Biochemist: What chemical problem does this site pose? The target is a bacterial 3-keto-disaccharide hydrolase domain-containing protein, and the binder is a 92-residue helical minibinder.
Target sequence: MAGMHKQGQSDWSIANEVLTGKGVDGVAVTRAEFSSPFELQVWVKTIVNGNGGVLFNGGPGRVEIQCFNAPDSTNPTGSFYGITPAERVLSRDQEWFLLQIFNRGSSAEVLVNGEEVSRARNLKPPYRGSIGFQHHTPGGSIQYRAARLREIE
Starting binder: LEKLKKKVEESKRLPTKERLGYIGRLNLKIIRESKSKEEAIEKMKEVGERLIPNEKNREIMLKEVKHYLKKGDYEKVALAVAGNIILDELER

In silico complex, binder last:
């Protein structure tokens, strides 16, 4: 989690190597940018119907992989927000889950707890940008732990 | 405010989603009955003092309250307070 800064006014803290987002919505963003292709994994926990996500790529091509475990969500955890919903619900509120993102540039695949839940094609450029960890929901919280990115090439 | 505290305690038997909505509606009533934004802030601050023992969590709650009151989003104010009550309980 070193080498990050905030966008927006959310409250971010680090304790025991867990990044926690609360308060007004916002994003914790890496200082570094990463080009596709890459693999990204991170452990995530949503709390009190916490709503957030993991962002990659940049500019008009910025993509959000949803982390939201409220019942009956149209964009549950693993969805490409606004693009394609996850096909299965494999995570629960207040429980850690592993999110894996395989970014190929114009396409990507998302796994939750080791199983594919979504994929998207025809993603818009640019295929480079910072990684963001987002907090959306007032009164809720989201936690991120052990984020790892490996560029492929 | 004692009535709110009692109802929040009784709501612990409900799933978190239902608690959030229930406490949110109680808070929204208080907010809508307030005569000004300043009065609504003071009432939500009082709620926080009674129901959110952790000072940092109260500060976070109040920041959300001020933010969404500025935007005129009273439902989000109510949910912010309700959510922080439940979050504080879970952290204890």
């Amino acid at each position: 989690m070193a080498g990050m800064h905030k966008q927006g006014q959310s409250d971010w803290s680090i304790a025991n190597e867990v990044l926690t987002g609360k308060g007004v919505d916002g994003v914790a963003v890496t200082r570094a940018e990463f080009s596709s292709p890459f693999e990204l994994q991170v452990w995530v926990k949503t709390i009190v119907n916490g709503n957030g996500g993991v962002l990659f790529n940049g500019g008009p091509g910025r993509v959000e992989i949803q982390c939201f475990n409220a019942p009956d969500s149209t964009n549950p955890t693993g969805s490409f927000y606004g693009i394609t919903p996850a096909e299965r619900v494999l995570s629960r509120d207040q429980e850690w889950f592993l999110l894996q993102i395989f970014n190929r540039g114009s396409s990507a695949e998302v796994l939750v707890n080791g199983e594919e839940v979504s994929r998207a094609r025809n993603l818009k450029p640019p295929y480079r940008g910072s990684i963001g960890f987002q907090h959306h929901t007032p009164g809720g919280s989201i936690q991120y732990r052990a984020a790892r990115l490996r560029e492929i090439e | 405010l004692e009535k709110l505290k009692k109802k929040v305690e009784e709501s612990k038997r409900l799933p978190t989603k239902e608690r959030l909505g229930y406490i949110g509606r109680l808070n929204l009533k208080i907010i809508r009955e307030s005569k000004s934004k300043e009065e609504a802030i003071e009432k939500m601050k009082e709620v926080g003092e009674r129901l959110i023992p952790n000072e940092k969590n109260r500060e976070i709650m109040l920041k959300e309250v001020k933010h969404y009151l500025k935007k005129g989003d009273y439902e989000k104010v109510a949910l912010a307070v309700a959510g922080n009550i439940i979050l504080d309980e879970l952290e204890r």

Structural biologist: The site is mixed. Target Ile47, Val48 and Pro138 offer greasy surface, target Asp11 and Asp93 are acidic, target Lys22 is basic, and glycine-rich loops leave backbone exposed. A binder must bury nonpolar side chains while pairing the charges. Nothing here was measured: the structures are modelled, and each effect is called from a structure predictor's own score of the interface.

Biochemist: Start with E64D + L87Q. In the template, Glu64 packs on target Gly23 and Val24 and hydrogen-bonds to the backbone of target Gly139, while Leu87 covers target Ile47, Val48, Gly140 and Ser141.

Structural biologist: This variant scores far below the template, which stays. The model finds no settled placement for either new side chain, so there are no new contacts to read. A likely factor is polar Gln87 replacing a nonpolar side chain against Ile47 and Val48, but E64D came with it.

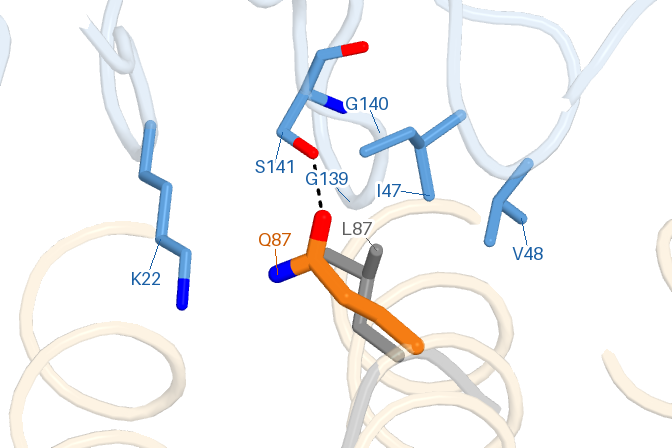
Close-up of L87Q near target Lys22, Ile47, Val48, Gly139, Gly140 and Ser141, with the old side chain gray, the new one orange and the target blue. Each close-up shows one of several predicted models, with close polar atoms joined by dashes; the discussion ignores those that don't recur across predictions.

Biochemist: Next, K17R + N57Q + E64R. Lys17 packs on target Pro71, and Asn57 hydrogen-bonds to target Lys22.

Structural biologist: Predicted binding is weaker, so the template is kept. The binder settles in a different pose, where Arg64 forms a salt bridge with target Glu115, Arg17 pairs with target Glu109, and Gln57 has no steady contact. Reversing the charge at 64 probably disfavors the original pose, though three mutations changed together.

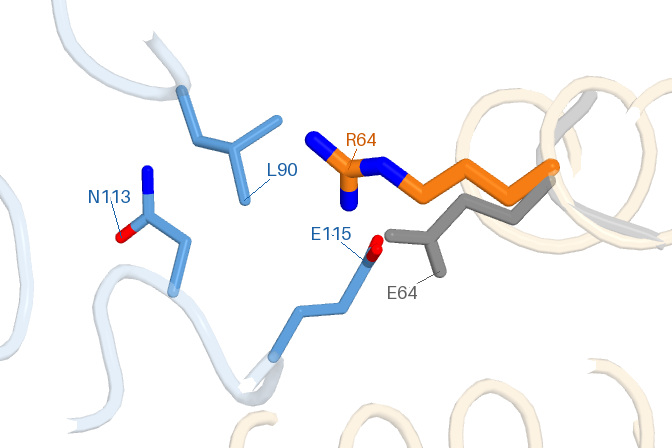
Close-up of E64R with the old binder laid onto the new pose, showing target Leu90, Asn113 and Glu115.

Biochemist: What about K17R + N27M? Asn27 has no steady contact with the target.

Structural biologist: It is a better predicted binder and becomes the template. Arg17 still packs on target Pro71, and Met27 still touches nothing steadily. The contacts don't explain the gain, and the pair can't be separated.

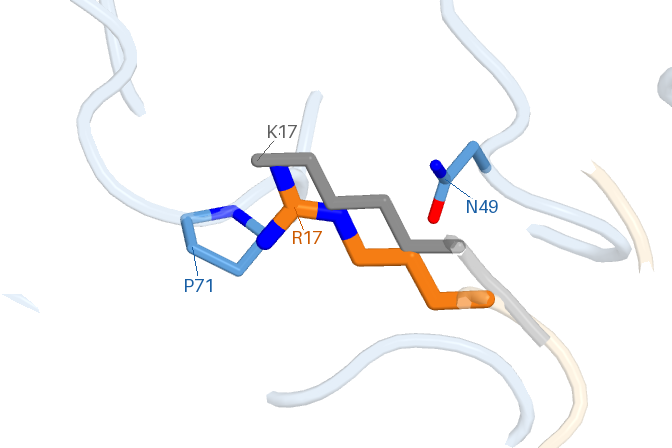
Close-up of K17R beside target Asn49 and Pro71.

Biochemist: Now L79F + L87A. Leu79 only grazes target Pro138 and Gly139, and Leu87 now also packs on target Lys22.

Structural biologist: The pair is predicted to weaken binding greatly, so the template holds. Phe79 grazes the same two residues, but Ala87 merely brushes target Val48 and Gly139, and Glu64 loses its packing on target Val24. The lost nonpolar bulk at 87 is the likelier cause.

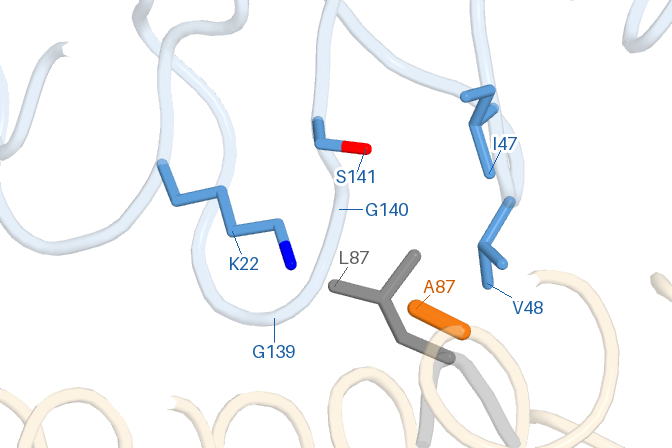
Close-up of L87A near target Lys22, Ile47, Val48, Gly139, Gly140 and Ser141.

Biochemist: Does A80P + L87M fare differently? Ala80 sits mid-helix, lightly touching target Pro138 and Gly139.

Structural biologist: It scores far below the template, which is retained. Pro80 does pack on target Pro138, but Met87 keeps only target Lys22 and Ser141, losing Ile47 and Val48. Lys76 and Glu64 also lose packing, on target Pro138 and Val24. Proline generally suits the middle of a helix poorly, which may contribute.

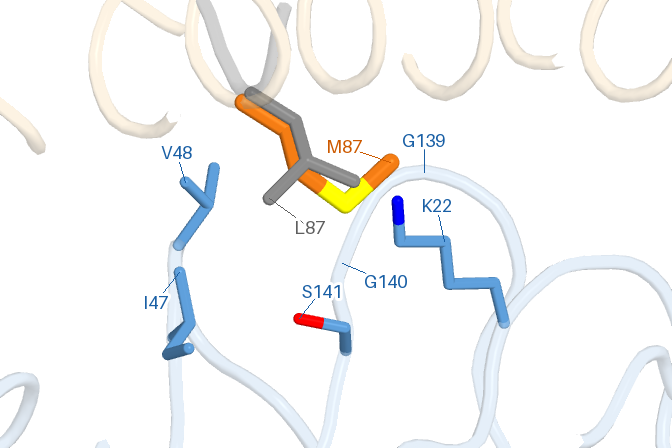
Close-up of L87M near target Lys22, Ile47, Val48, Gly139, Gly140 and Ser141.

Biochemist: Then K76R + A80Y, two neighbors on the helix facing target Pro138.

Structural biologist: The complex is predicted to be strongly destabilized, and the template stands. Neither new side chain is placed reliably. Tyr80 may simply be too large where alanine sat close to the target, but K76R isn't tested alone.

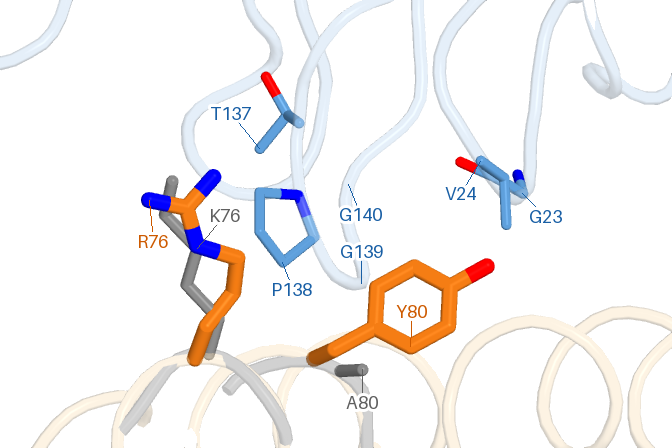
Close-up of K76R and A80Y, the variant laid onto the earlier design's pose, with target Gly23, Val24, Thr137, Pro138, Gly139 and Gly140.

Biochemist: Consider T16V + V77A + A80S. Thr16 packs on target Gln94, and Val77 has no steady contact.

Structural biologist: Predicted binding is far stronger, and this is the new template. Val16 packs on target Val48, a nonpolar match that plausibly helps. Arg17 gains packing on target Ala70 and a salt bridge with target Asp93, though Glu64 loses target Val24. Ala77 remains without contact and Ser80 grazes as alanine did. The credit belongs to the set.

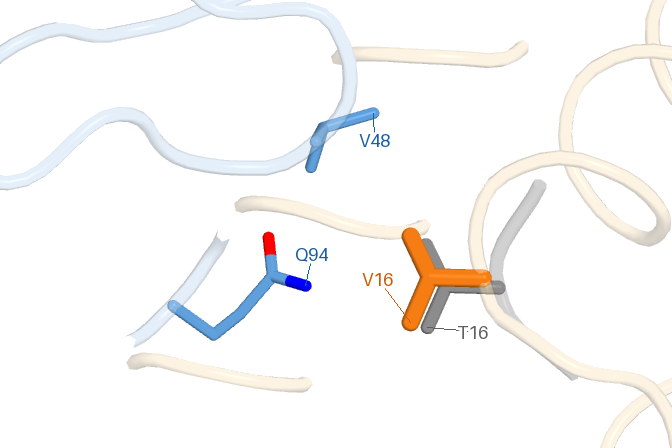
Close-up of T16V beside target Val48 and Gln94.

Biochemist: And K63V + H67Q? Lys63 forms a salt bridge with target Asp11 and hydrogen-bonds to the backbone of target Gln9, while His67 packs on target Val24.

Structural biologist: It scores above the template and replaces it. Val63 gives up both polar contacts and only brushes target Val24, where Gln67 still packs. Meanwhile, Lys56 forms a salt bridge with target Asp11, Val16 adds packing on target Gln94, and Glu64 hydrogen-bonds to target Thr137. Lys56 may compensate for the lost charge pair, but the two mutations aren't separated.

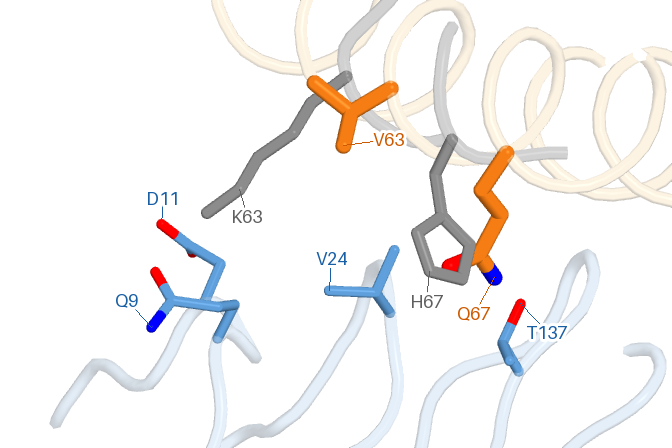
Close-up of K63V and H67Q near target Gln9, Asp11, Val24 and Thr137.

Biochemist: Next is K56F + G83Y. Gly83 lightly touches target Val48 and Gly139.

Structural biologist: This is a far poorer predicted binder, so the template remains. The pose shifts: Phe56 packs on target Trp43, Trp96 and Arg145, while Tyr83 only skims target Arg148. Phenylalanine can't pair with Asp11's charge, which may help explain why the original pose is lost.

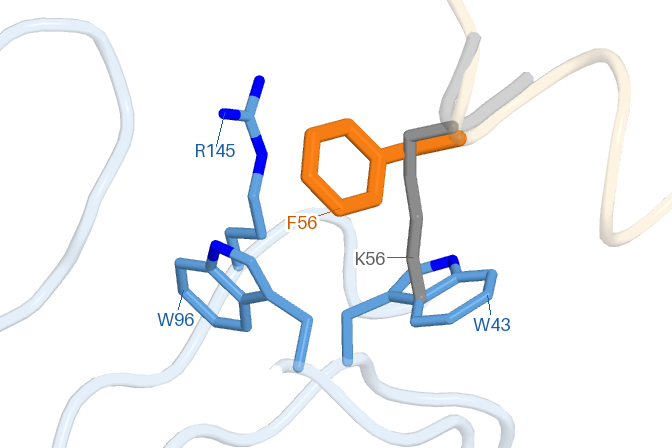
Close-up of K56F with the old binder laid onto the new pose, showing target Trp43, Trp96 and Arg145.

Biochemist: L20P + I60D + V63L touches three positions. Leu20 packs on target Val48 and Asn49, and Ile60 on target Asp11 and Lys22.

Structural biologist: Predicted binding drops sharply, and the template is unchanged. None of the three side chains is placed with confidence. Asp60 would bring negative charge near target Asp11, a plausible penalty, but the blame can't be divided.

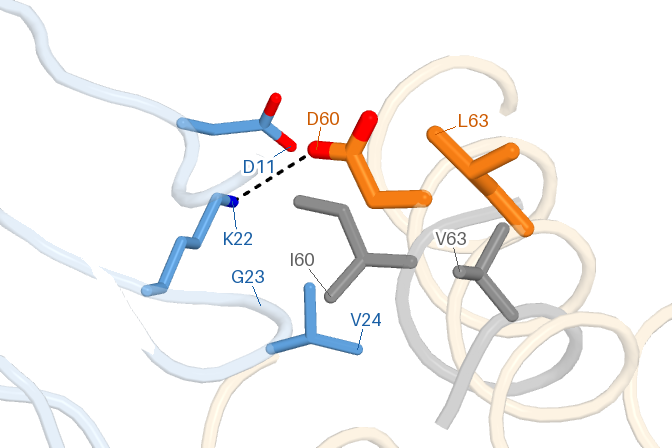
Close-up of I60D and V63L near target Asp11, Lys22, Gly23 and Val24.

Biochemist: How does R17Y + K56Q + N84D do? Arg17 now also hydrogen-bonds to target Asn49 and the backbone of target Val48, and Asn84 grazes target Gly139.

Structural biologist: Far below the template, which stays. Tyr17 packs widely, from target Val48 to Pro71 and Asp93, and Gln56 keeps a hydrogen bond to target Asp11. Yet both salt bridges, to Asp93 and Asp11, are gone, and that loss of charge pairing probably matters. Asp84 still only grazes the glycines, while Leu87 loses its packing on target Val48.

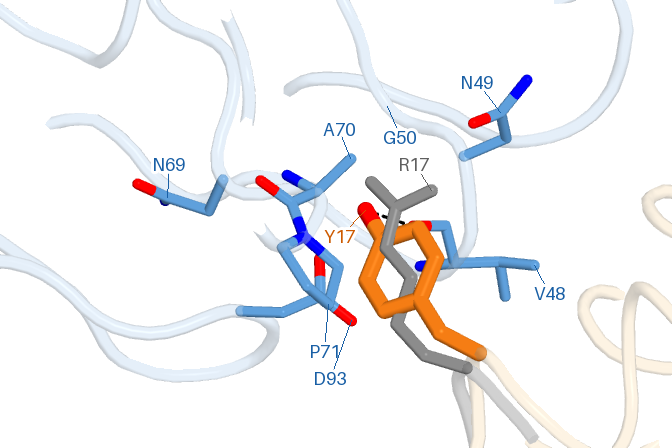
Close-up of R17Y near target Val48, Asn49, Gly50, Asn69, Ala70, Pro71 and Asp93.

Biochemist: N57Q + N84Q lengthens two amides.

Structural biologist: The change is predicted to weaken binding severely, so the template is kept. Gln57 loses the hydrogen bond to target Lys22 and only brushes it; Gln84 skims target Gly23 and Gly139. Leu87 also loses packing on target Gly140. The same amide group on a longer side chain is apparently no substitute at 57, though N84Q may share the cost.

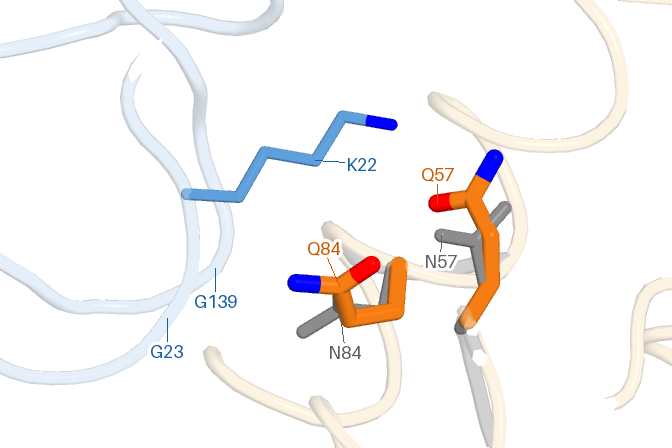
Close-up of N57Q and N84Q near target Lys22, Gly23 and Gly139.

Biochemist: I60M + I86M + L87R changes three nonpolar residues; Ile86 packs on target Val48.

Structural biologist: The complex is predicted to be much less stable, and the template carries on. No new side chain has a dependable position. Placing a charge at 87, against nonpolar surface, is the likeliest problem, but the methionines aren't cleared.

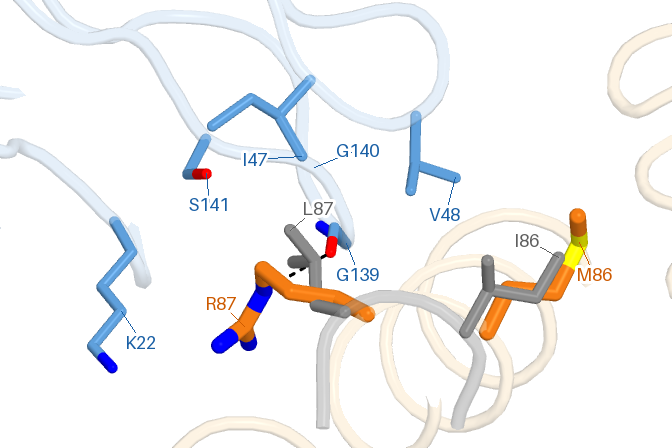
Close-up of L87R and I86M near target Lys22, Ile47, Val48, Gly139, Gly140 and Ser141.

Biochemist: And L20V + I60M + S80R?

Structural biologist: It scores far lower, leaving the template in place. Again the new side chains can't be placed reliably. Arg80 is long and charged where serine only grazes target Pro138 and Gly139, so crowding is a reasonable suspicion, not a proven cause.

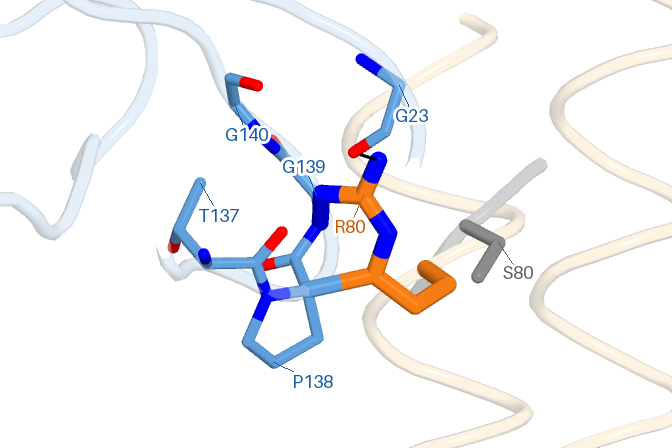
Close-up of S80R near target Gly23, Thr137, Pro138, Gly139 and Gly140.

Biochemist: K56I + I86V + L87F keeps 86 and 87 nonpolar but removes the charge at 56.

Structural biologist: A far poorer predicted binder; the template survives. The model settles on no position for any of the three. Ile56 can't form the salt bridge with target Asp11, a likely cost, while the larger ring at 87 may also fit badly.

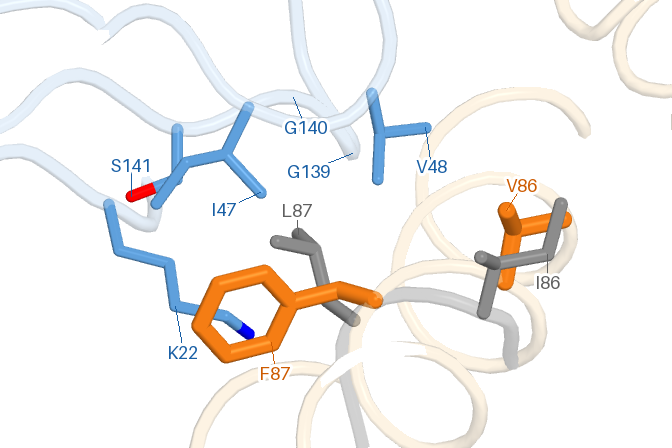
Close-up of L87F and I86V near target Lys22, Ile47, Val48, Gly139, Gly140 and Ser141.

Biochemist: Which design is the overall best?

Structural biologist: The one that took up K63V + H67Q. It also carries T16V, K17R, N27M, V77A and A80S, and its predicted binding is far stronger than the starting design's.
Best design: LEKLKKKVEESKRLPVRERLGYIGRLMLKIIRESKSKEEAIEKMKEVGERLIPNEKNREIMLVEVKQYLKKGDYEKAALSVAGNIILDELER

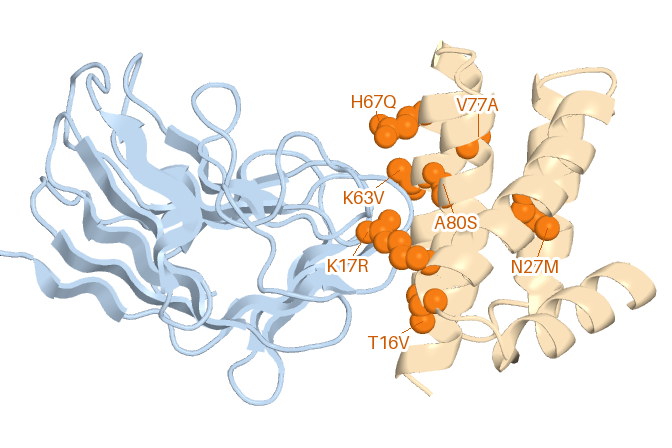
The whole final complex, with the target pale blue, the binder pale orange and the side chains that differ from the start as orange spheres.

Biochemist: So what does this target want from a binder?

Structural biologist: The predictions favor a nonpolar patch flanked by matched charges. Leu87 is the clearest anchor: Gln, Ala, Met, Arg and Phe all appeared in variants that scored far lower, though always with other mutations. Val16, Leu20 and Ile86 join it around target Val48, and Ile60 packs on target Asp11 and Lys22.

For charge, the best model has Arg17 on target Asp93, Lys56 on target Asp11 and Glu91 on target Lys22. Every replacement of Lys56 came in a losing variant. Asn57 suits target Lys22, and Gln lost that hydrogen bond both times. Glu64 reaches target Thr137 and the backbone of target Gly139, so keeping it is the safer choice.

Position 80 seems to want something small, such as Ala or Ser; Pro, Tyr and Arg all came with large losses. Avoid polar or charged groups at 87 and negative charge near Asp11, and don't judge by contact count alone: Tyr17 touched plenty in a variant that still scored far worse. Since most mutations were tested in groups, these are leanings to test singly, not rules.